Interviewer: How does the starting design, a 93-residue minibinder, sit on this SnoaL-like domain-containing protein from Actinomycetes?

Target: MSPTQTPERVELGKFFEVSARQFKAGDIAPEMFSTAIDAEWHRMLGSAEYVDFSSRHAGQVFGHETDYGTGKISWIRTYEEMFGRLPDIWFTDADGAVDRQSADRYRETGEVWAEWSCSPLPGDPESAPEQRRVATP

Starting binder: NLNLTESFRLEAVYVKGGRVKTIVMEAYPGMTEEEAIRIAKRRVKQLREDPKHTLEEIRVTKELMRRFFEKLGLPKKFKEIEREIEEIERKLQ

Predicted structure:
Amino acid sequence: MSPTQTPERVELGKFFEVSARQFKAGDIAPEMFSTAIDAEWHRMLGSAEYVDFSSRHAGQVFGHETDYGTGKISWIRTYEEMFGRLPDIWFTDADGAVDRQSADRYRETGEVWAEWSCSPLPGDPESAPEQRRVATP
Amino acid sequence: NLNLTESFRLEAVYVKGGRVKTIVMEAYPGMTEEEAIRIAKRRVKQLREDPKHTLEEIRVTKELMRRFFEKLGLPKKFKEIEREIEEIERKLQ
């Protein structure tokens, strides 16, 4: 039985496509700020479908890394060039509650300010965003 | 009420699994004290609930949060948050 394609899975696919473009351009790892979409990501990581899903959307199999931050989301312009406006699901938590303040800020300013705890890890280290290789003590 | 007229961005790095990782805390004009505290408390909850965080990650996060609150003009508000992080840190030592 094939799983029904949910809005969360549709958007996760778009996020992988955006991430692939960002990595090819040498940009930082895109920030996953949606708990609902991240929950679908976690579910797929444990499934047999993940490798095919990631390969179809990104041309590689992304890892799932913890990378914490709060601030301005870096990939919104790339998403909009590819797909148009972010739908409200990006501002909806895993329980289905919509953060209207964040969604309204996005519609009024074009900017997303959010918290993230996950980002994609490319399978080819040369595709990863440029960052310092040595930790600062 | 905070009097932040411009955004600011703080970054820190640490090593985990042989990779350089970056933590970001950015503030925008109009961010409230309540909002800053909520952000920090949510991160503390994450650190408490997921034991896979490393000691280096926790220490770097604590220092970045201290700098964040100092730059916001709220160093006293960070004291309670600092104690919570230090409790988590002790459990990993």
């Amino acid at each position: 039985m094939s799983p029904t394609q949910t809005p969360e899975r549709v958007e996760l696919g778009k996020f992988f496509e955006v991430s692939a473009r960002q990595f090819k351009a040498g940009d930082i790892a895109p920030e996953m700020f949606s708990t609902a979409i991240d929950a679908e990501w976690h579910r797929m990581l444990g499934s047999a479908e993940y490798v095919d899903f990631s390969s179809r959307h990104a041309g590689q199999v992304f890892g799932h890394e913890t990378d914490y931050g709060t601030g301005k989301i870096s990939w919104i312009r790339t998403y909009e060039e590819m797909f148009g406006r972010l739908p409200d699901i990006w501002f909806t938590d895993a329980d289905g509650a919509v953060d209207r303040q964040s969604a309204d800020r996005y519609r009024e300013t074009g900017e997303v300010w959010a918290e993230w705890s996950c980002s994609p890890l490319p399978g080819d280290p040369e595709s990863a965003p440029e960052q310092r290789r040595v930790a600062t003590p | 009420n905070l009097n932040l007229t411009e955004s600011f961005r703080l970054e820190a790095v640490y090593v985990k699994g042989g990779r350089v990782k970056t933590i970001v805390m950015e503030a925008y004009p109009g961010m409230t004290e309540e909002e800053a505290i909520r952000i920090a408390k949510r991160r503390v909850k994450q650190l408490r609930e997921d034991p896979k965080h490393t000691l280096e990650e926790i220490r770097v996060t604590k220092e970045l949060m201290r700098r964040f609150f100092e730059k916001l003009g709220l160093p006293k508000k960070f004291k309670e948050i600092e104690r919570e992080i230090e409790e988590i840190e002790r459990k990993l030592q």

Designer: Its second strand pairs with a target strand, binder V24 and E26 making backbone hydrogen bonds with target Y68 and T70. On either side, binder K21 forms a salt bridge with target E65, and binder Y28 rests against target R105 and W113. All structures and effects of swaps here are computed, not measured.

Interviewer: Would one expect the binder mutant Y14F/I23F to bind less well than the start?

Designer: Yes, weaker binding is predicted. Position 14 has no lasting target contact either way. F23 leans on target Y68, which isoleucine only grazes, but the binder shifts, perhaps to accommodate the ring.

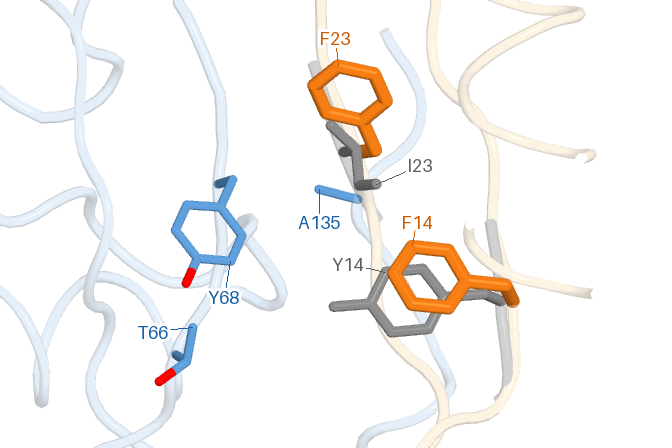
Y14F/I23F near target T66, Y68 and A135, with old side chains gray, new ones orange and target residues blue. Only one of the repeated predictions is pictured each time, with dashes for its possible hydrogen bonds; only those that persist from model to model count as bonds in the text.

Interviewer: Is V24M/I39V stronger, weaker or unchanged?

Designer: Much weaker, by prediction, with no reliable placement. Binder V24 sits against target W116, and I39, in the first helix, against target T70. Methionine may crowd the strand pairing, or the shorter valine may leave a gap.

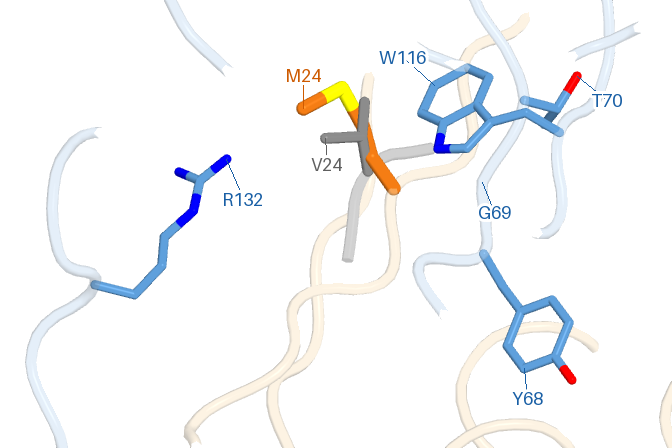
V24M beside target Y68, T70 and W116.

Interviewer: Does E26L/Y28M tighten or loosen predicted binding?

Designer: It loosens it greatly in the model, leaving no credible pose. Binder E26 hydrogen-bonds to the target's K72 backbone, which a leucine side chain cannot do, and methionine removes the ring lying against target W113.

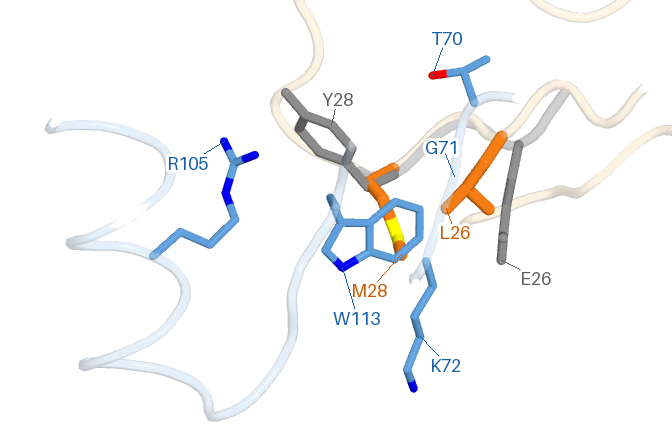
E26L/Y28M overlaid on the earlier pose, near target K72, R105 and W113.

Interviewer: Would V24T/Y28P be expected to bind less well?

Designer: No, better binding is expected, and it becomes the parent, the design that further swaps build on. Threonine, branched like valine, keeps the strand pairing and the contact with target W116. Proline loses a hydrogen bond to target R105 but still touches it and W113, and may stiffen the binder's loop. Binder K21 also gains a salt bridge with target D67. Neither swap can be credited alone.

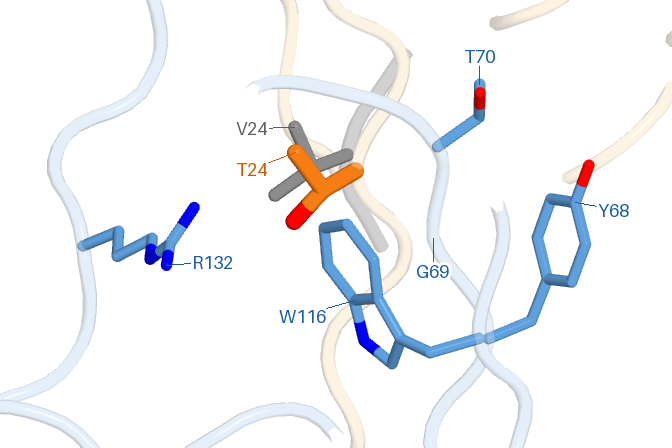
V24T beside target Y68, T70 and W116.

Interviewer: Where does R9Q/E26D fall: stronger, weaker or unchanged?

Designer: It is predicted to be far weaker, with no dependable pose. Binder R9 has no stable target contact, so suspicion falls on aspartate, which keeps the charge but may be too short to reach the target's K72 backbone.

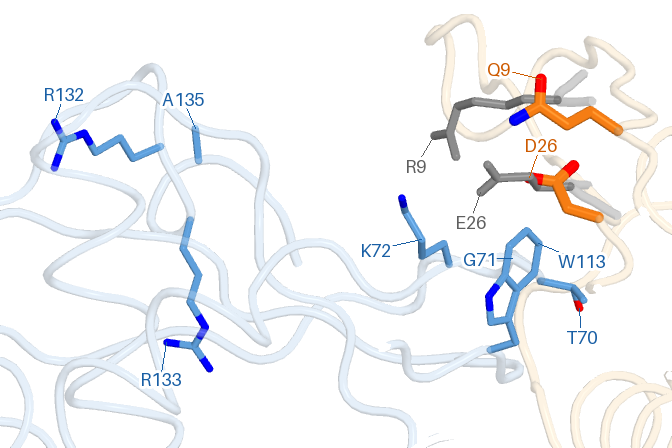
R9Q/E26D with target K72, W113 and R132.

Interviewer: Tighter or looser with E26P/K71S?

Designer: Far looser, as modelled, and the placement is uncertain. Binder K71, in the second helix, makes no lasting contact. Proline at 26 lacks the amide hydrogen used in strand pairing, so it probably disrupts the link to target T70.

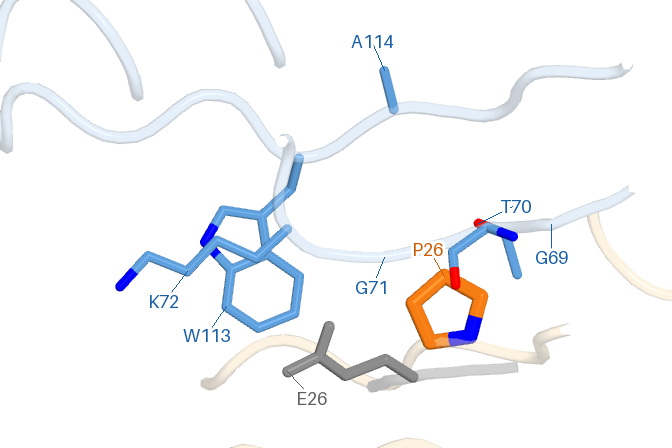
E26P overlaid on the parent's pose, beside target T70, K72 and W113.

Interviewer: Is E26D/E35Q expected to bind less well than the parent?

Designer: Yes, much weaker binding is predicted, again without a convincing pose. Binder E35 only brushes target Q101. Two mutants now share E26D and this result, suggesting that charge alone cannot replace glutamate's reach.

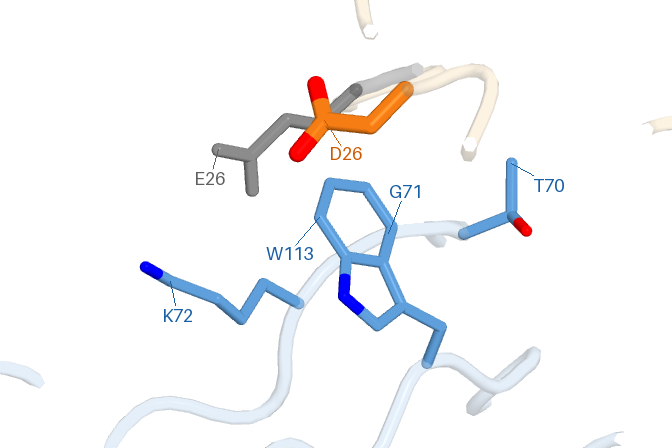
E26D beside target T70, G71, K72 and W113.

Interviewer: How would you class V13N/M25N?

Designer: As essentially unchanged in predicted binding, so the parent stays. Binder position 13 remains out of steady contact, and N25 rests on target T70 as methionine does, though the pose moves. That contact seems not to require a hydrophobic side chain.

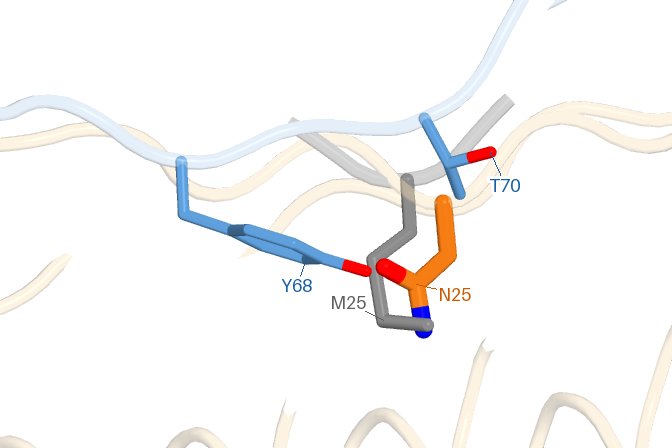
M25N beside target Y68 and T70.

Interviewer: Does S7A/Q46E tighten or loosen things?

Designer: Neither, the prediction suggests. Binder S7 and Q46 give up glancing contacts with target W113 and Y68, and binder P28 leaves target R105, all at little apparent cost.

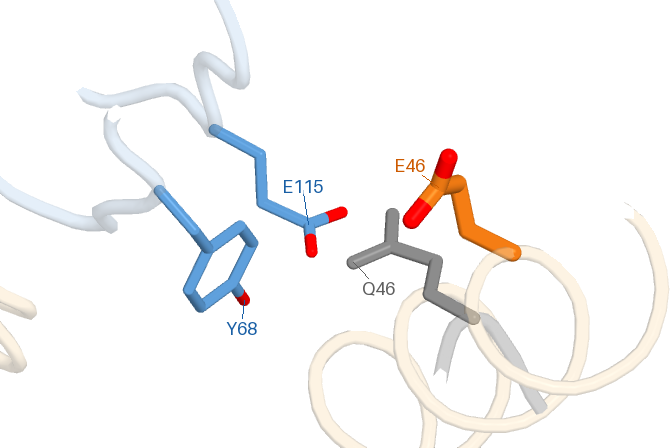
Q46E near target Y68 and E115.

Interviewer: Is S7D/E35L predicted to bind less well than the parent?

Designer: Yes, far weaker binding is predicted. Old and new side chains alike just skim target W113 and Q101. Binder K21 loses its salt bridge to target D67, but the contacts don't explain so large a drop.

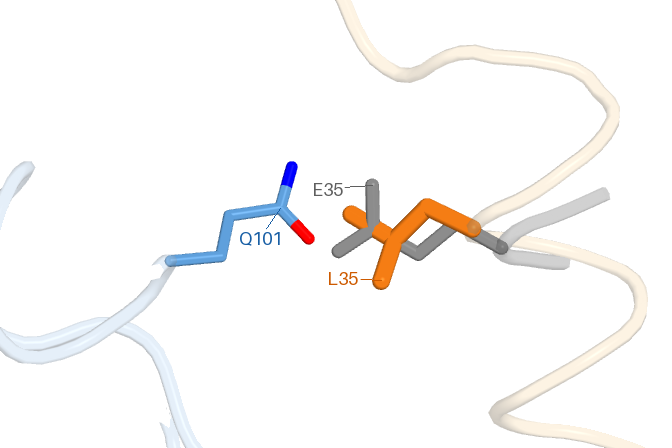
E35L near target Q101.

Interviewer: Stronger, weaker or unchanged for L10I/E26N?

Designer: Much weaker in the model, which finds no trustworthy pose. Binder L10 has no consistent target contact. Asparagine at 26 can hydrogen-bond but, like aspartate, may fall short of the target's K72 backbone.

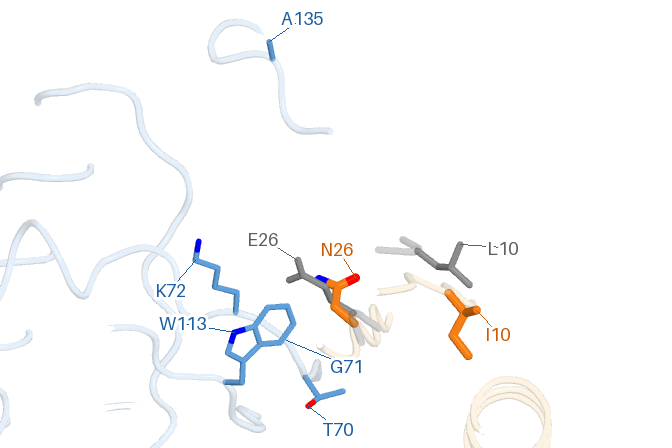
L10I/E26N with target K72, W113 and A135.

Interviewer: Which way does R9L/I23Y move binding?

Designer: Neither way, by prediction. Binder L9 finds target A135, and Y23 covers target G69 as well as the Y68 that isoleucine touches in this parent. Binder K21 loses its bridge to target D67, and the extra packing brings no net gain.

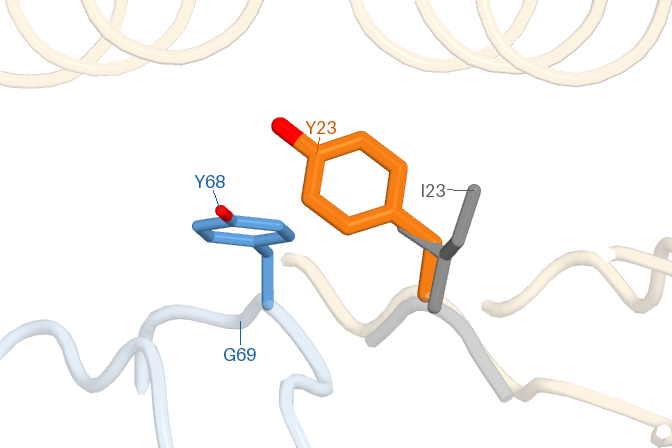
I23Y beside target Y68 and G69.

Interviewer: Would one expect T24V/Q46R to bind less well?

Designer: No, comparable binding is expected. Valine makes the same contacts as threonine, so shape probably matters more than the hydroxyl. Binder R46 gains a salt bridge with target E115, while binder K21 loses the one with target D67. The parent stands.

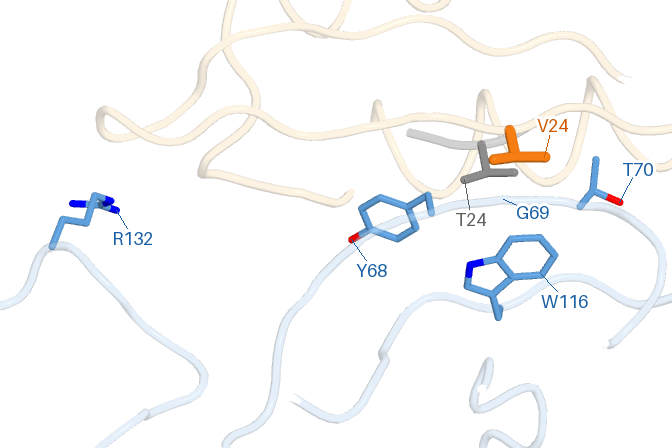
T24V beside target Y68, T70 and W116.

Interviewer: Into which bin does K21H/P28R go?

Designer: Stronger, by prediction, making it the new parent. Lysine's salt bridges to target E65 and D67 and its hydrogen bond to T66 give way to a histidine that packs against and hydrogen-bonds to D67. Binder R28 keeps contact with target W113 and R105, despite sharing R105's charge. Arginine's flat end may suit the tryptophan ring, but either swap could supply the gain.

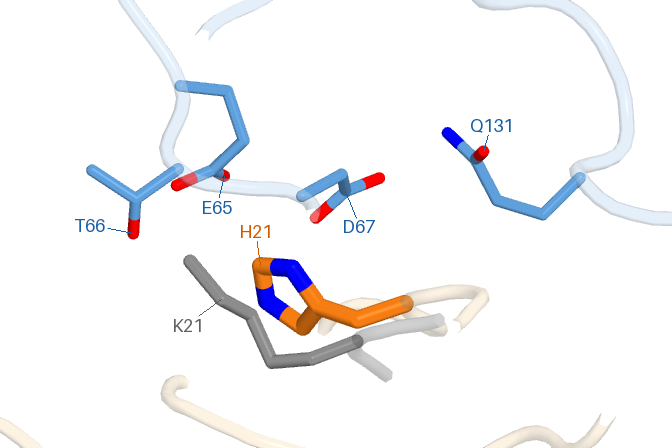
K21H beside target E65, T66 and D67.

Interviewer: Is predicted binding tightened or loosened by E11K/R43M?

Designer: Loosened, according to the model. Binder position 11 loses its faint contact with target R132 and V134, perhaps because lysine is repelled by the arginine. M43, in the binder's first helix, still lies against target Y68, and binder Q46 joins it, but methionine lacks arginine's charge for attracting that ring.

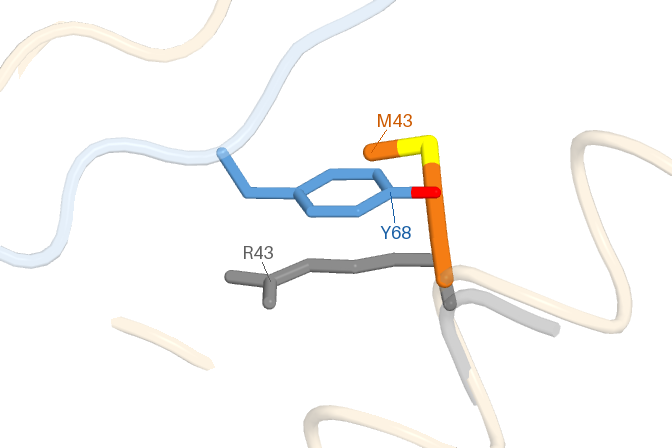
R43M beside target Y68.

Interviewer: Would one expect E26W/A27V to bind less well than the parent?

Designer: Yes, much weaker binding is expected. Binder position 27 only grazes target W113 either way. W26 keeps the backbone pairing with target T70 and packs on G71, K72 and W113, but the hydrogen bond to K72 disappears. Binder T24 also loses its backbone bond with target Y68, so the bulk may pry the strands apart.

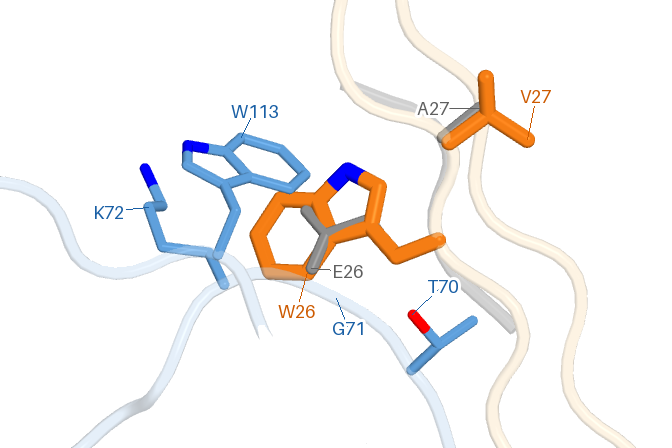
E26W/A27V beside target T70, G71, K72 and W113.

Interviewer: Which design comes out best overall?

Designer: The one carrying K21H/V24T/Y28R relative to the start. It is predicted to bind far better, with a confidently modelled interface.

Final binder: NLNLTESFRLEAVYVKGGRVHTITMEARPGMTEEEAIRIAKRRVKQLREDPKHTLEEIRVTKELMRRFFEKLGLPKKFKEIEREIEEIERKLQ

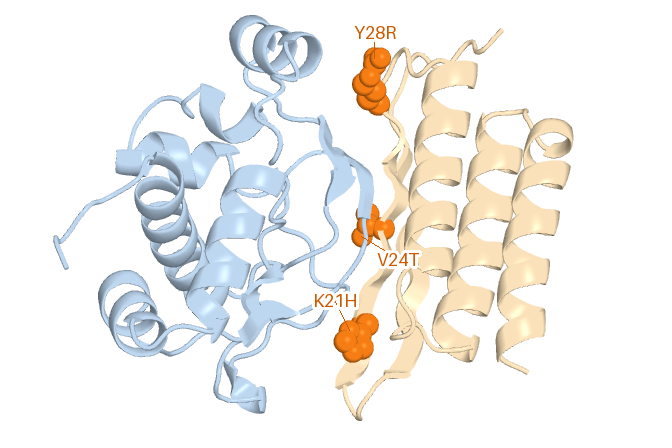
The final complex, with the target pale blue, the binder pale orange and the side chains that differ from the start as orange spheres.

Interviewer: What does this target want from a binder?

Designer: The predictions favor a strand paired with target Y68 and T70, with a compact, branched threonine or valine at binder position 24 against target W116, and glutamate at 26 reaching the target's K72 backbone. Every mutant replacing that glutamate fares far worse, although each carries a second swap. On the flanks, they favor binder H21 against target D67 together with binder R28 against target W113, while position 25 accepts methionine or asparagine. The best design also keeps salt bridges from binder R19 and R42 to target E65 and E115, with binder I39 on target T70 and R43 on target Y68. The predictions argue against shortening or enlarging residue 26, disturbing the strand pairing, or assuming that more contacts mean tighter predicted binding.